# An antibody Fv against sporulation protein YabP

The binder, an antibody Fv, covers a surface of the Bacillota sporulation protein YabP formed by several strands, their neighbouring loops and a stretch near the C-terminus. Every structure here is predicted, and every binding outcome is inferred from those predictions rather than measured.

Target sequence: MNDDLANLGQNIILEDRSKLSISGVEQVDNFNENTISLGTVRGGITIKGEDLNISKLNLEDGNVIIDGTINSITYINKEATGGKGGGFLGKMFK

Starting design: VH: EVQLVESGGGLVQPGGSLRLSCAASGYSISTYHMHWVRQAPGKGLEWIGGIRPSDGDTIFSPKFKGRFTISADTSKNTAYLQMNSLRAEDTAVYYCARGSPSSGLDYWGQGTLVTVSS VL: DIQMTQSPSSLSASVGDRVTITCRASSSVRFSVFHWYQQKPGKAPKLLIYSFDTLASGVPSRFSGSRSGTDFTLTISSLQPEDFATYYCQQLSLYTGIVTFGQGTKVEIK

Predicted complex (target, then binder):
Amino acid sequence: MNDDLANLGQNIILEDRSKLSISGVEQVDNFNENTISLGTVRGGITIKGEDLNISKLNLEDGNVIIDGTINSITYINKEATGGKGGGFLGKMFK
Amino acid sequence: EVQLVESGGGLVQPGGSLRLSCAASGYSISTYHMHWVRQAPGKGLEWIGGIRPSDGDTIFSPKFKGRFTISADTSKNTAYLQMNSLRAEDTAVYYCARGSPSSGLDYWGQGTLVTVSS
Amino acid sequence: DIQMTQSPSSLSASVGDRVTITCRASSSVRFSVFHWYQQKPGKAPKLLIYSFDTLASGVPSRFSGSRSGTDFTLTISSLQPEDFATYYCQQLSLYTGIVTFGQGTKVEIK
Repeated sequence: MNDDLANLGQNIILEDRSKLSISGVEQVDNFNENTISLGTVRGGITIKGEDLNISKLNLEDGNVIIDGTINSITYINKEATGGKGGGFLGKMFK
Repeated sequence: EVQLVESGGGLVQPGGSLRLSCAASGYSISTYHMHWVRQAPGKGLEWIGGIRPSDGDTIFSPKFKGRFTISADTSKNTAYLQMNSLRAEDTAVYYCARGSPSSGLDYWGQGTLVTVSS
Repeated sequence: DIQMTQSPSSLSASVGDRVTITCRASSSVRFSVFHWYQQKPGKAPKLLIYSFDTLASGVPSRFSGSRSGTDFTLTISSLQPEDFATYYCQQLSLYTGIVTFGQGTKVEIK
């Protein structure tokens, strides 16, 4: 269903520099309180900030909400395969 | 459609062993995690652990580490729970359930009863 | 080591009542996902709500989920006869993969 998500386009909405909503998300590669890396239908996205948290994660509809202080949002044209977010959850299939 | 069917439950004496099976149909088990959850009579749900069947990596509730093991055979589309050194408090209905972090445990089997009694 | 405490443990209600069940995490949680399940006697649990507030397929719109801080709430806006069941919340840590269930809330007919 990744092709269906790509057909819907992608929105990024940042409210008050503290609530970041992203659509078209296919996977979460890496995360901690300062950095969250996502694989999306439009390429990789790296979010940097402080006191970050994923407050909603729904990969069935491709929606992620990130809370905290958002310092930067950067598209990266790399494959979303490079993080050290391994372990039980690191190989999540569909 | 997607179905999970547990088997292998029954009556076993304290100290014994039992292997439960969770046969999946309607999807490949390599595409989701598989979890084991138990429920003692009249009690709540208790998570035992899970497996990523594609590479066999597992995780367990700290309570069960050491006595129980979880495995999967993707060629048979089946996951397993091996229980050793069983005690009376292990008496419960044992469920398998598939899931992913974002979708929860969306399909459950019917459960298989394990009774540990002398 | 997060624990999920549901309140109330049980409640009695009439058809048509608004019912609210709260699941509280023992401490502030980061990188966690929350789900709700319904279980009727003699049956396997059934997923009701996943990822905090998304209704599972086929679940009536009278069910809703919400979050405020460490409190996670399941609401049934107008209780129906088929809603008398036990409800469980579930947390998953994205860091560890460890799953924790609340102790359950039994909803009984008054």

Binder residues are marked HC (heavy chain) or LC (light chain), and unmarked residues belong to the target. Numbering is sequential along each chain. Each round is compared with the parent sequence, the best design so far.

## Round 1

Would LC L94M be considered an affinity-maturing change?

Result: Yes, predicted affinity improves, and the change is kept. LC Leu94, in CDR-L3, packs against Phe31, Leu57 and Leu89. Methionine trades Leu89 for Ile54, so its flexible side chain may fit this hydrophobic patch better.

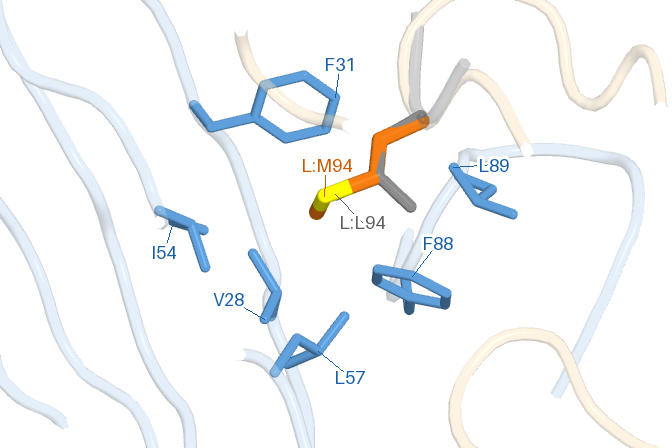
LC L94M near Phe31, Ile54, Leu57 and Leu89, with the old side chain gray, the new one orange and target residues blue. In every panel, a dashed line is a polar contact in that particular model; the description keeps to bonds found in a majority of the models.

## Round 2

True or false: HC D57N with LC F31V and S32A would cost the binder some binding.

Result: True, predicted binding falls sharply, and no reliable pose emerges. LC Phe31, in CDR-L1, normally lies against Phe31, Asn32, Ile36 and Leu52 through Ile54. The other two positions contribute little contact, making the missing ring the likeliest cause.

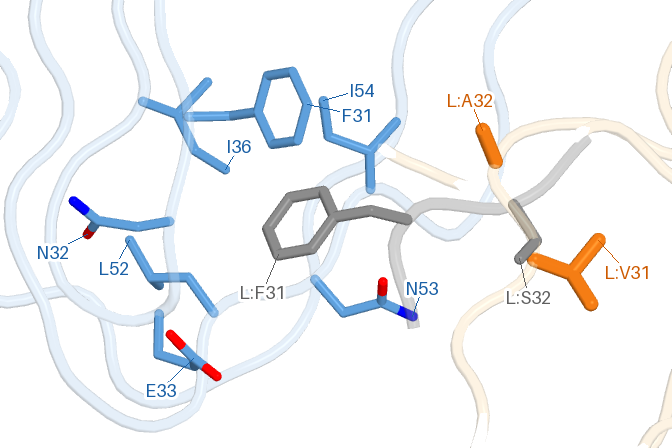
LC F31V and S32A, laid onto the earlier pose, near Phe31, Ile36 and Ile54.

## Round 3

Does HC S102W help or hurt?

Result: It hurts predicted binding badly. HC Ser102, in CDR-H3, nestles against Leu57 through Leu59 and hydrogen-bonds to the Leu59 backbone. Tryptophan reaches Leu89 but loses that bond and the Asn58 contact, suggesting that this spot suits a small polar residue.

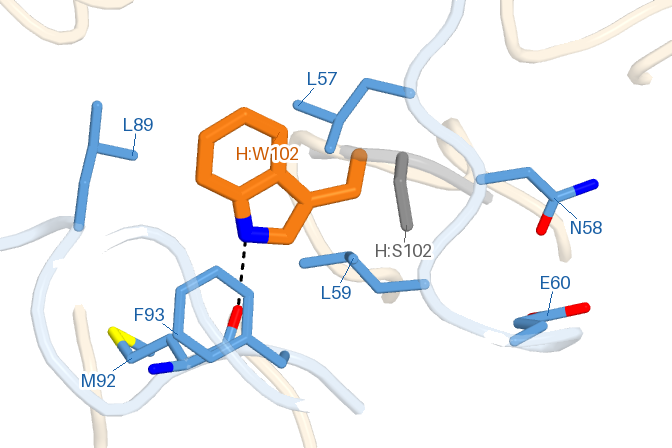
HC S102W near Leu57, Asn58, Leu59 and Leu89.

## Round 4

Identify the impact of HC I59L, HC S103L and LC R30L on binding strength.

Result: Predicted strength decreases greatly. LC Arg30 hydrogen-bonds to the Asp51 and Leu52 backbones, which a leucine side chain cannot do. HC Leu59 also loses Met92, and CDR-L2 lets go of Asn58, while HC Leu103 still meets Glu60. Several losses may contribute.

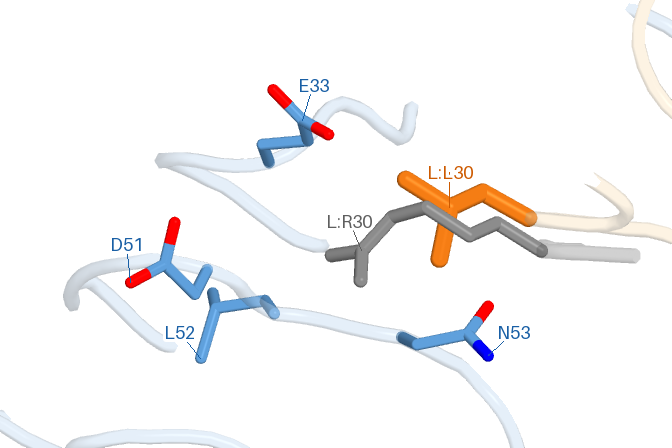
LC R30L near Glu33, Asp51, Leu52 and Asn53.

## Round 5

Should HC R52H with LC S32G and G97R be considered a gain-of-binding variant?

Result: No, it is predicted to lose binding. HC Arg52, in CDR-H2, touches Lys91 and bonds to its backbone, whereas the shorter histidine holds no steady contact. Both LC positions only graze the target, though their effects cannot be separated out.

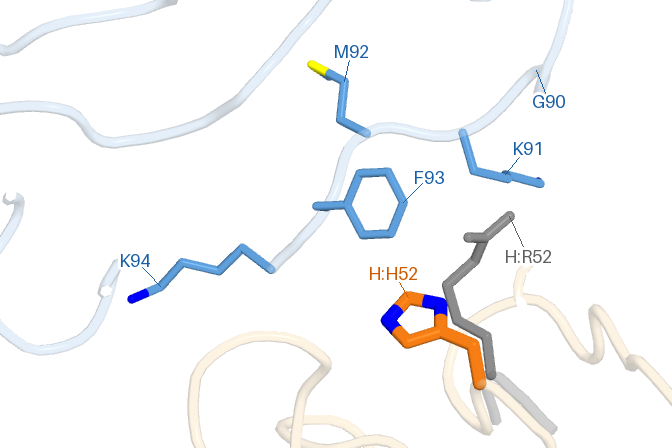
HC R52H near Gly90, Lys91 and Met92.

## Round 6

Evaluate how HC S100Y with LC F31I and Y95R affects the binder.

Result: It is predicted to underperform the parent sequence by far, with no dependable pose. Both LC rings that rest on the target's Phe31 are removed, which plausibly undoes that hydrophobic cluster. The bulk of HC Tyr100 could also interfere.

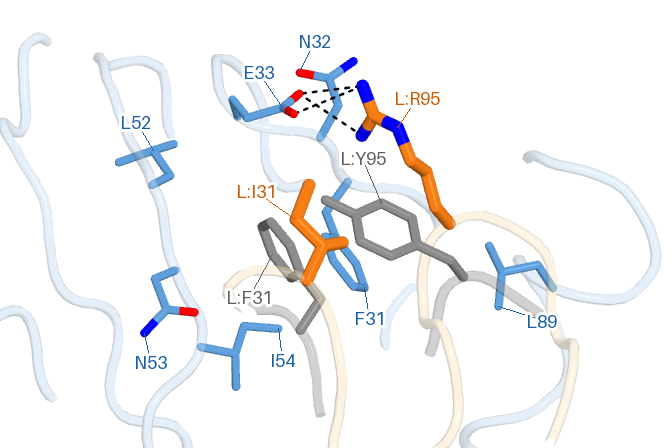
LC F31I and Y95R near Phe31, Leu52, Ile54 and Leu89.

## Round 7

Would HC H33Y, HC S100T and LC F52Y together mature affinity?

Result: Yes, predicted affinity rises, and all three carry forward. HC Tyr33 exchanges histidine's Met92 contact for packing and a backbone hydrogen bond at Leu89. HC Thr100 bonds to Glu60, which serine only brushed, and meets Phe93. LC Tyr52 keeps Lys56 but leaves Ser55, whose backbone now bonds to LC Arg67. The added hydrogen bonds may jointly explain the gain.

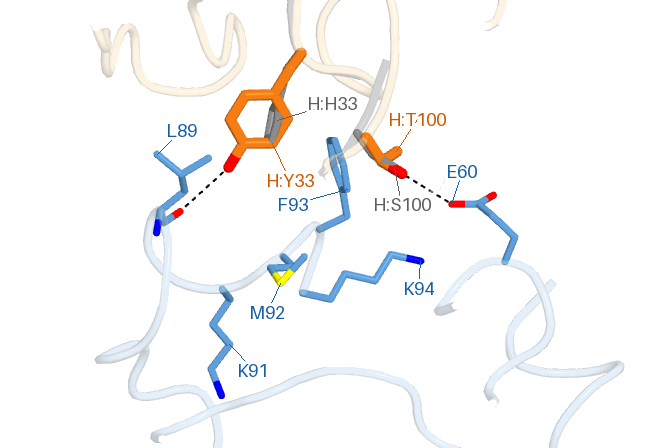
HC H33Y and S100T near Glu60, Leu89, Met92 and Phe93.

## Round 8

True or false: HC Y33F, HC P101Q and LC M94W would weaken binding.

Result: True, the predicted loss is large. Lacking a hydroxyl, HC Phe33 drops the Leu89 bond, and bulky LC Trp94 trades Phe31 for Leu89. HC Gln101 gains Phe88 and Leu89, but its neighbours lose their hold on Asn58 through Glu60, hinting at a displaced CDR-H3.

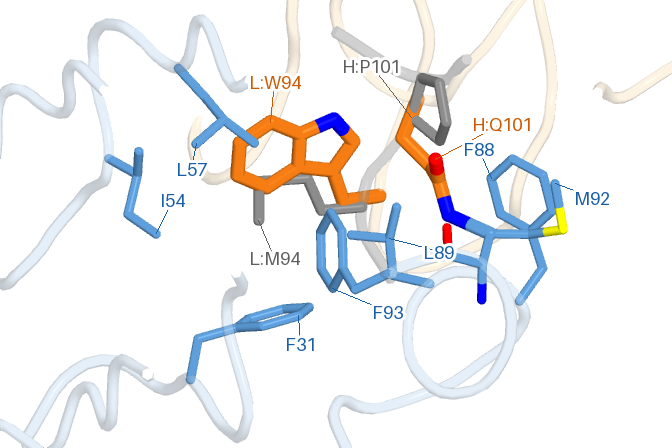
LC M94W and HC P101Q near Phe31, Leu57, Phe88 and Leu89.

## Round 9

Do HC Y32W, HC R52H and LC Y95F help or hurt?

Result: Neither, by prediction, so the parent sequence stays. HC position 32 has no steady contact either way, and LC Phe95 still meets Phe31. HC Arg52 now only skims the target, perhaps explaining why histidine is tolerated here.

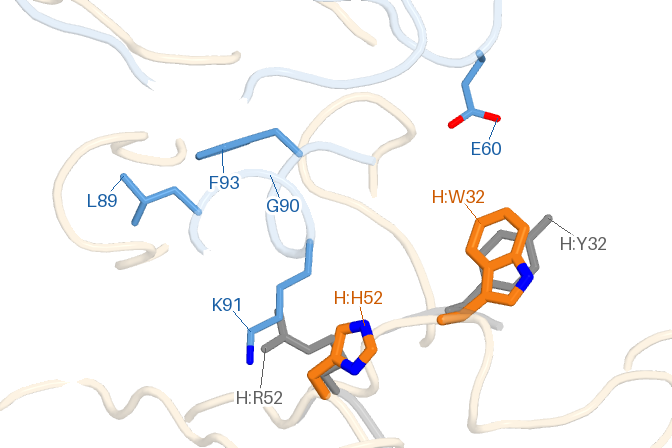
HC R52H and Y32W near Leu89, Gly90 and Lys91.

## Round 10

How do HC Y33V, LC Y50F and LC G97S affect binding strength?

Result: Predicted strength is essentially unaffected, and none is kept. LC Phe50 preserves packing on Asn58 and Glu60, and LC position 97 stays peripheral. Yet HC Val33 loses Leu89, and HC Thr100 loses its Glu60 bond. The contacts do not explain why this costs so little.

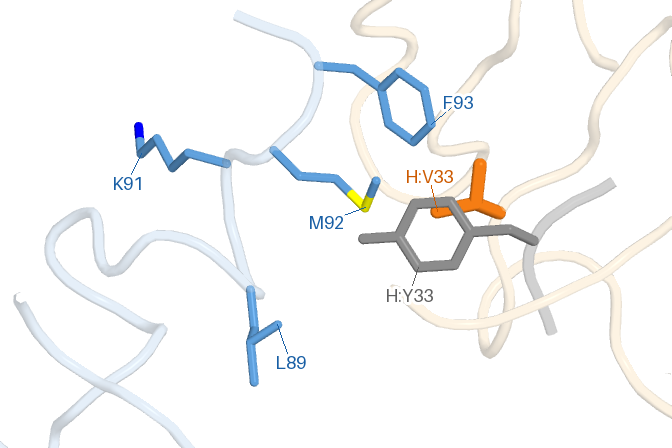
HC Y33V near Leu89 and Met92.

## Round 11

Is HC S102T with LC S51D and Y95H a gain-of-binding variant?

Result: No, it loses much of its predicted binding. LC Asp51 gains a salt bridge to Lys56, and LC His95 keeps Phe31. However, HC Thr102 loses serine's bonds to Leu59 and Glu60, and LC Phe31 slips from Ile36 and Leu52. Even an extra methyl may crowd HC position 102, though it is not tested alone.

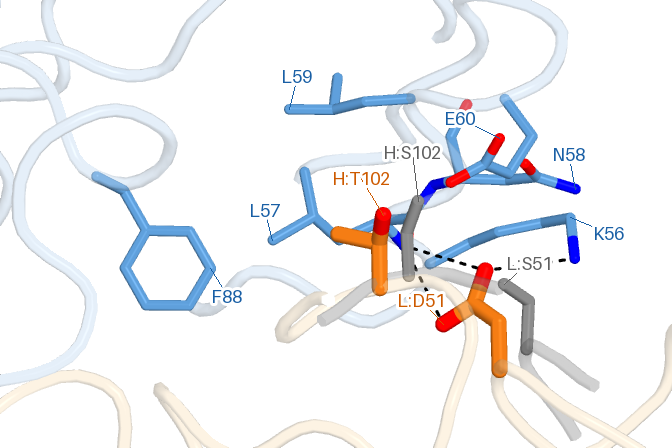
HC S102T and LC S51D near Lys56, Leu57, Leu59 and Glu60.

## Round 12

Evaluate HC R52K with LC Y50V and L92Y against the parent sequence.

Result: The variant is predicted to outperform it and becomes the new parent sequence. Where leucine had no steady contact, LC Tyr92 packs against Phe88 and Leu89 and bonds to the Phe88 backbone. HC Lys52 settles on Met92, while LC Val50 largely withdraws from Asn58 and Glu60. A firmer hold on the C-terminal loop plausibly outweighs that loss.

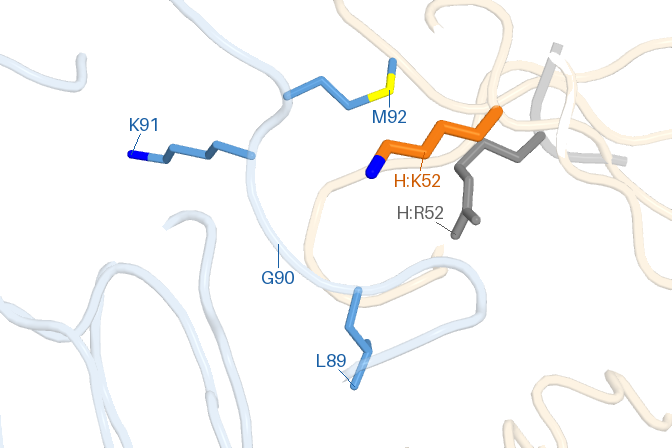
HC R52K near Gly90, Lys91 and Met92.

## Round 13

Would HC S28T, HC P101K and LC Y95P count as affinity-maturing?

Result: No, predicted affinity stays flat, and the parent sequence remains. In a shifted pose, HC Lys101 trades proline's backbone bond to Gly90 for bonds to Glu26 and Glu60, perhaps an even exchange. LC Pro95 retains Phe31, and HC position 28 stays off the target.

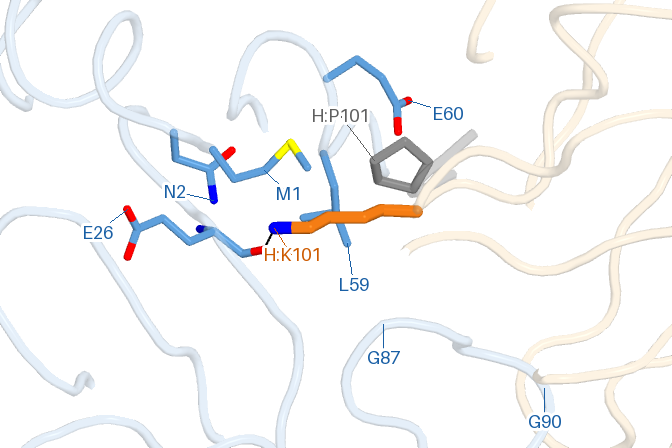
HC P101K near Glu26, Leu59, Glu60 and Gly90.

## Round 14

True or false: HC Y32V, HC S103T and LC Y92H would cost some binding.

Result: True, predicted binding drops. LC His92 and HC Thr103 both lose their predecessors' bonds to the Phe88 backbone, and HC His35 and HC Trp47 release Phe88 as the pose moves. HC Tyr32 had only grazed Met92, so the loosened Phe88 seems the likelier cause.

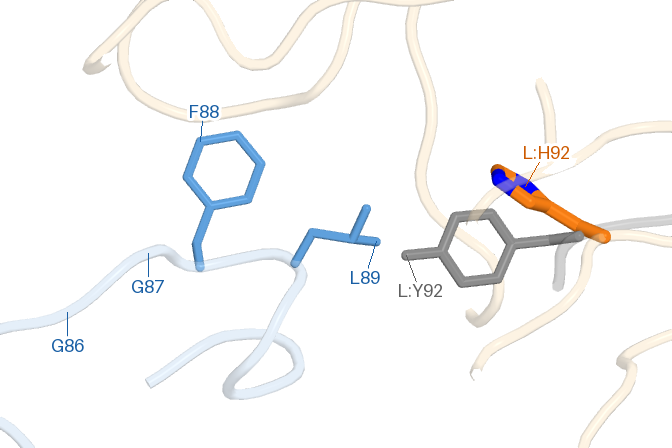
LC Y92H near Phe88 and Leu89.

## Round 15

Do HC K52R, HC P101K and LC Y95P help or hurt?

Result: Neither, as modelled, and none is adopted. The pose shifts, HC Arg52 meets Phe88 instead of Met92, and LC Pro95 keeps Phe31. HC Lys101 bonds to Glu60 rather than Gly90, while HC Tyr33 loses its backbone bonds. These rearrangements apparently balance.

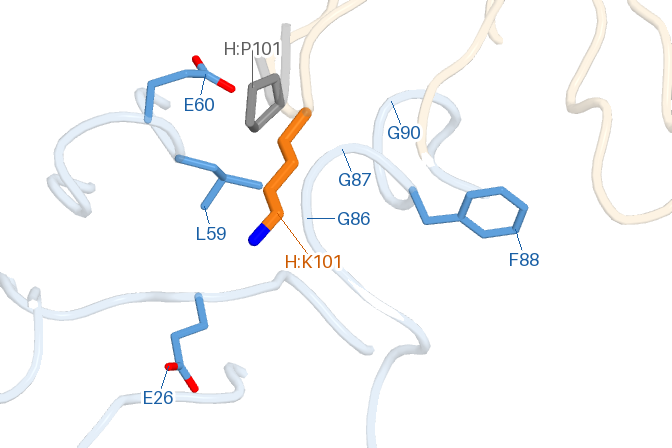
HC P101K near Leu59, Glu60, Gly86 and Gly90.

## Round 16

Identify the impact of HC S30T, HC P53I and LC F31L on binding strength.

Result: Predicted strength collapses, leaving no trustworthy pose. HC Pro53 had packed against Met92, which HC Ser30 only brushed. Leucine now joins valine and isoleucine in this outcome at LC position 31, suggesting that its broad contact needs a ring, although each comes with other changes.

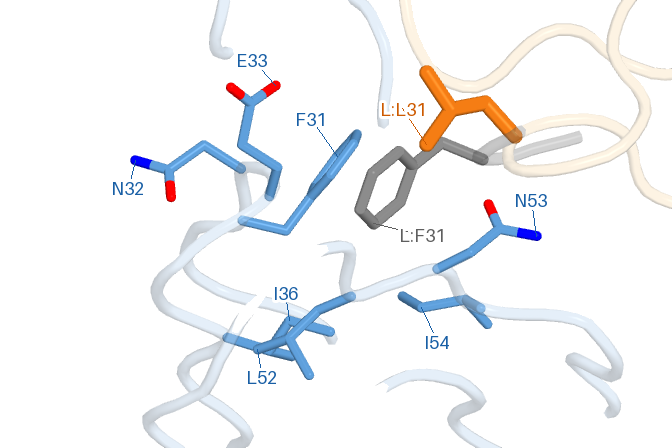
LC F31L near Phe31, Ile36, Leu52 and Ile54.

## Round 17

Should HC S103R be considered a gain-of-binding variant?

Result: No, predicted binding weakens. Arginine forms a salt bridge with Glu60 but gives up serine's bond to the Phe88 backbone. The pose shifts, and HC Tyr33 loses Phe88 and Leu89. The charge pair apparently cannot repay that disruption.

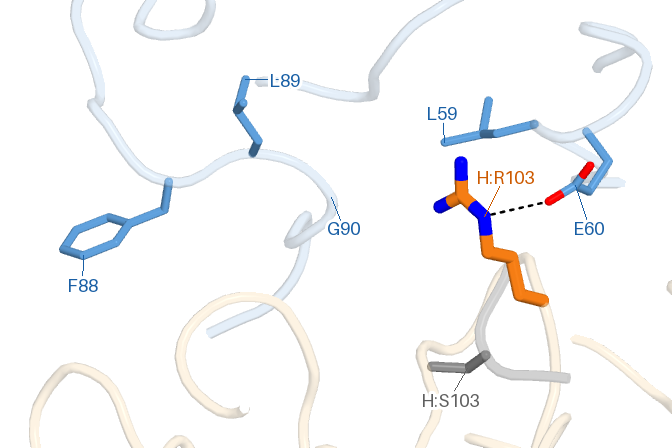
HC S103R near Glu60, Phe88 and Leu89.

## Round 18

Evaluate how LC Y95P compares with the parent sequence.

Result: It is predicted to match it and is not kept. Proline packs against Phe31 as tyrosine does, although LC Phe31 loses Leu52. Aromaticity seems unnecessary at this CDR-L3 position.

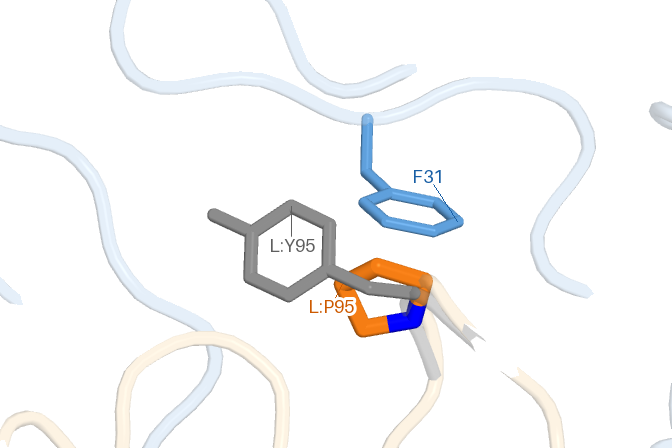
LC Y95P near the target's Phe31.

## What this target wants

The best design comes from round 12 and is predicted to bind far better than the start. It carries HC H33Y, R52K and S100T with LC Y50V, F52Y, L92Y and L94M.

Final design: VH: EVQLVESGGGLVQPGGSLRLSCAASGYSISTYYMHWVRQAPGKGLEWIGGIKPSDGDTIFSPKFKGRFTISADTSKNTAYLQMNSLRAEDTAVYYCARGTPSSGLDYWGQGTLVTVSS VL: DIQMTQSPSSLSASVGDRVTITCRASSSVRFSVFHWYQQKPGKAPKLLIVSYDTLASGVPSRFSGSRSGTDFTLTISSLQPEDFATYYCQQYSMYTGIVTFGQGTKVEIK

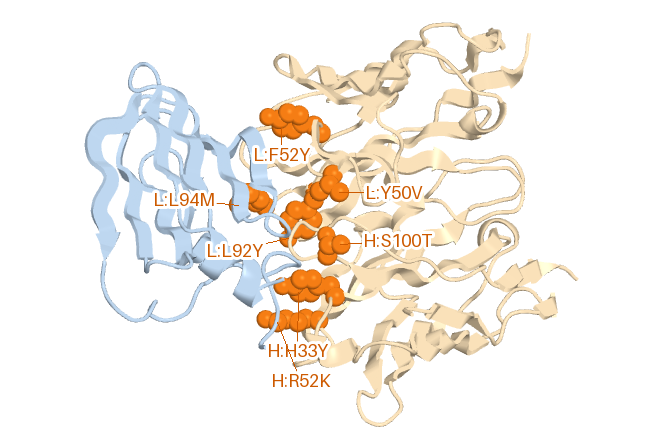
The final complex, with the target pale blue, the binder pale orange and side chains that differ from the start as orange spheres.

The predictions favor hydrophobic cover for the strand patch around Phe31, Ile54 and Leu57, with phenylalanine at LC position 31 and methionine at LC position 94. At its edge, LC Arg30 supplies bonds to Asp51 and Leu52. Small serines at HC positions 102 and 103 reach the backbones of Leu59 and Phe88. LC Tyr92 combines packing with hydrogen bonding on the Phe88 loop, as does the more replaceable HC Tyr33. HC position 52 and LC positions 50 and 95 tolerate some variety.

The predictions argue against aliphatic replacements for LC Phe31 or LC Arg30, larger residues at HC positions 102 and 103, and salt bridges gained at the expense of backbone hydrogen bonds. Only the preferences at LC positions 94 and 95 and HC positions 102 and 103 have support from single changes.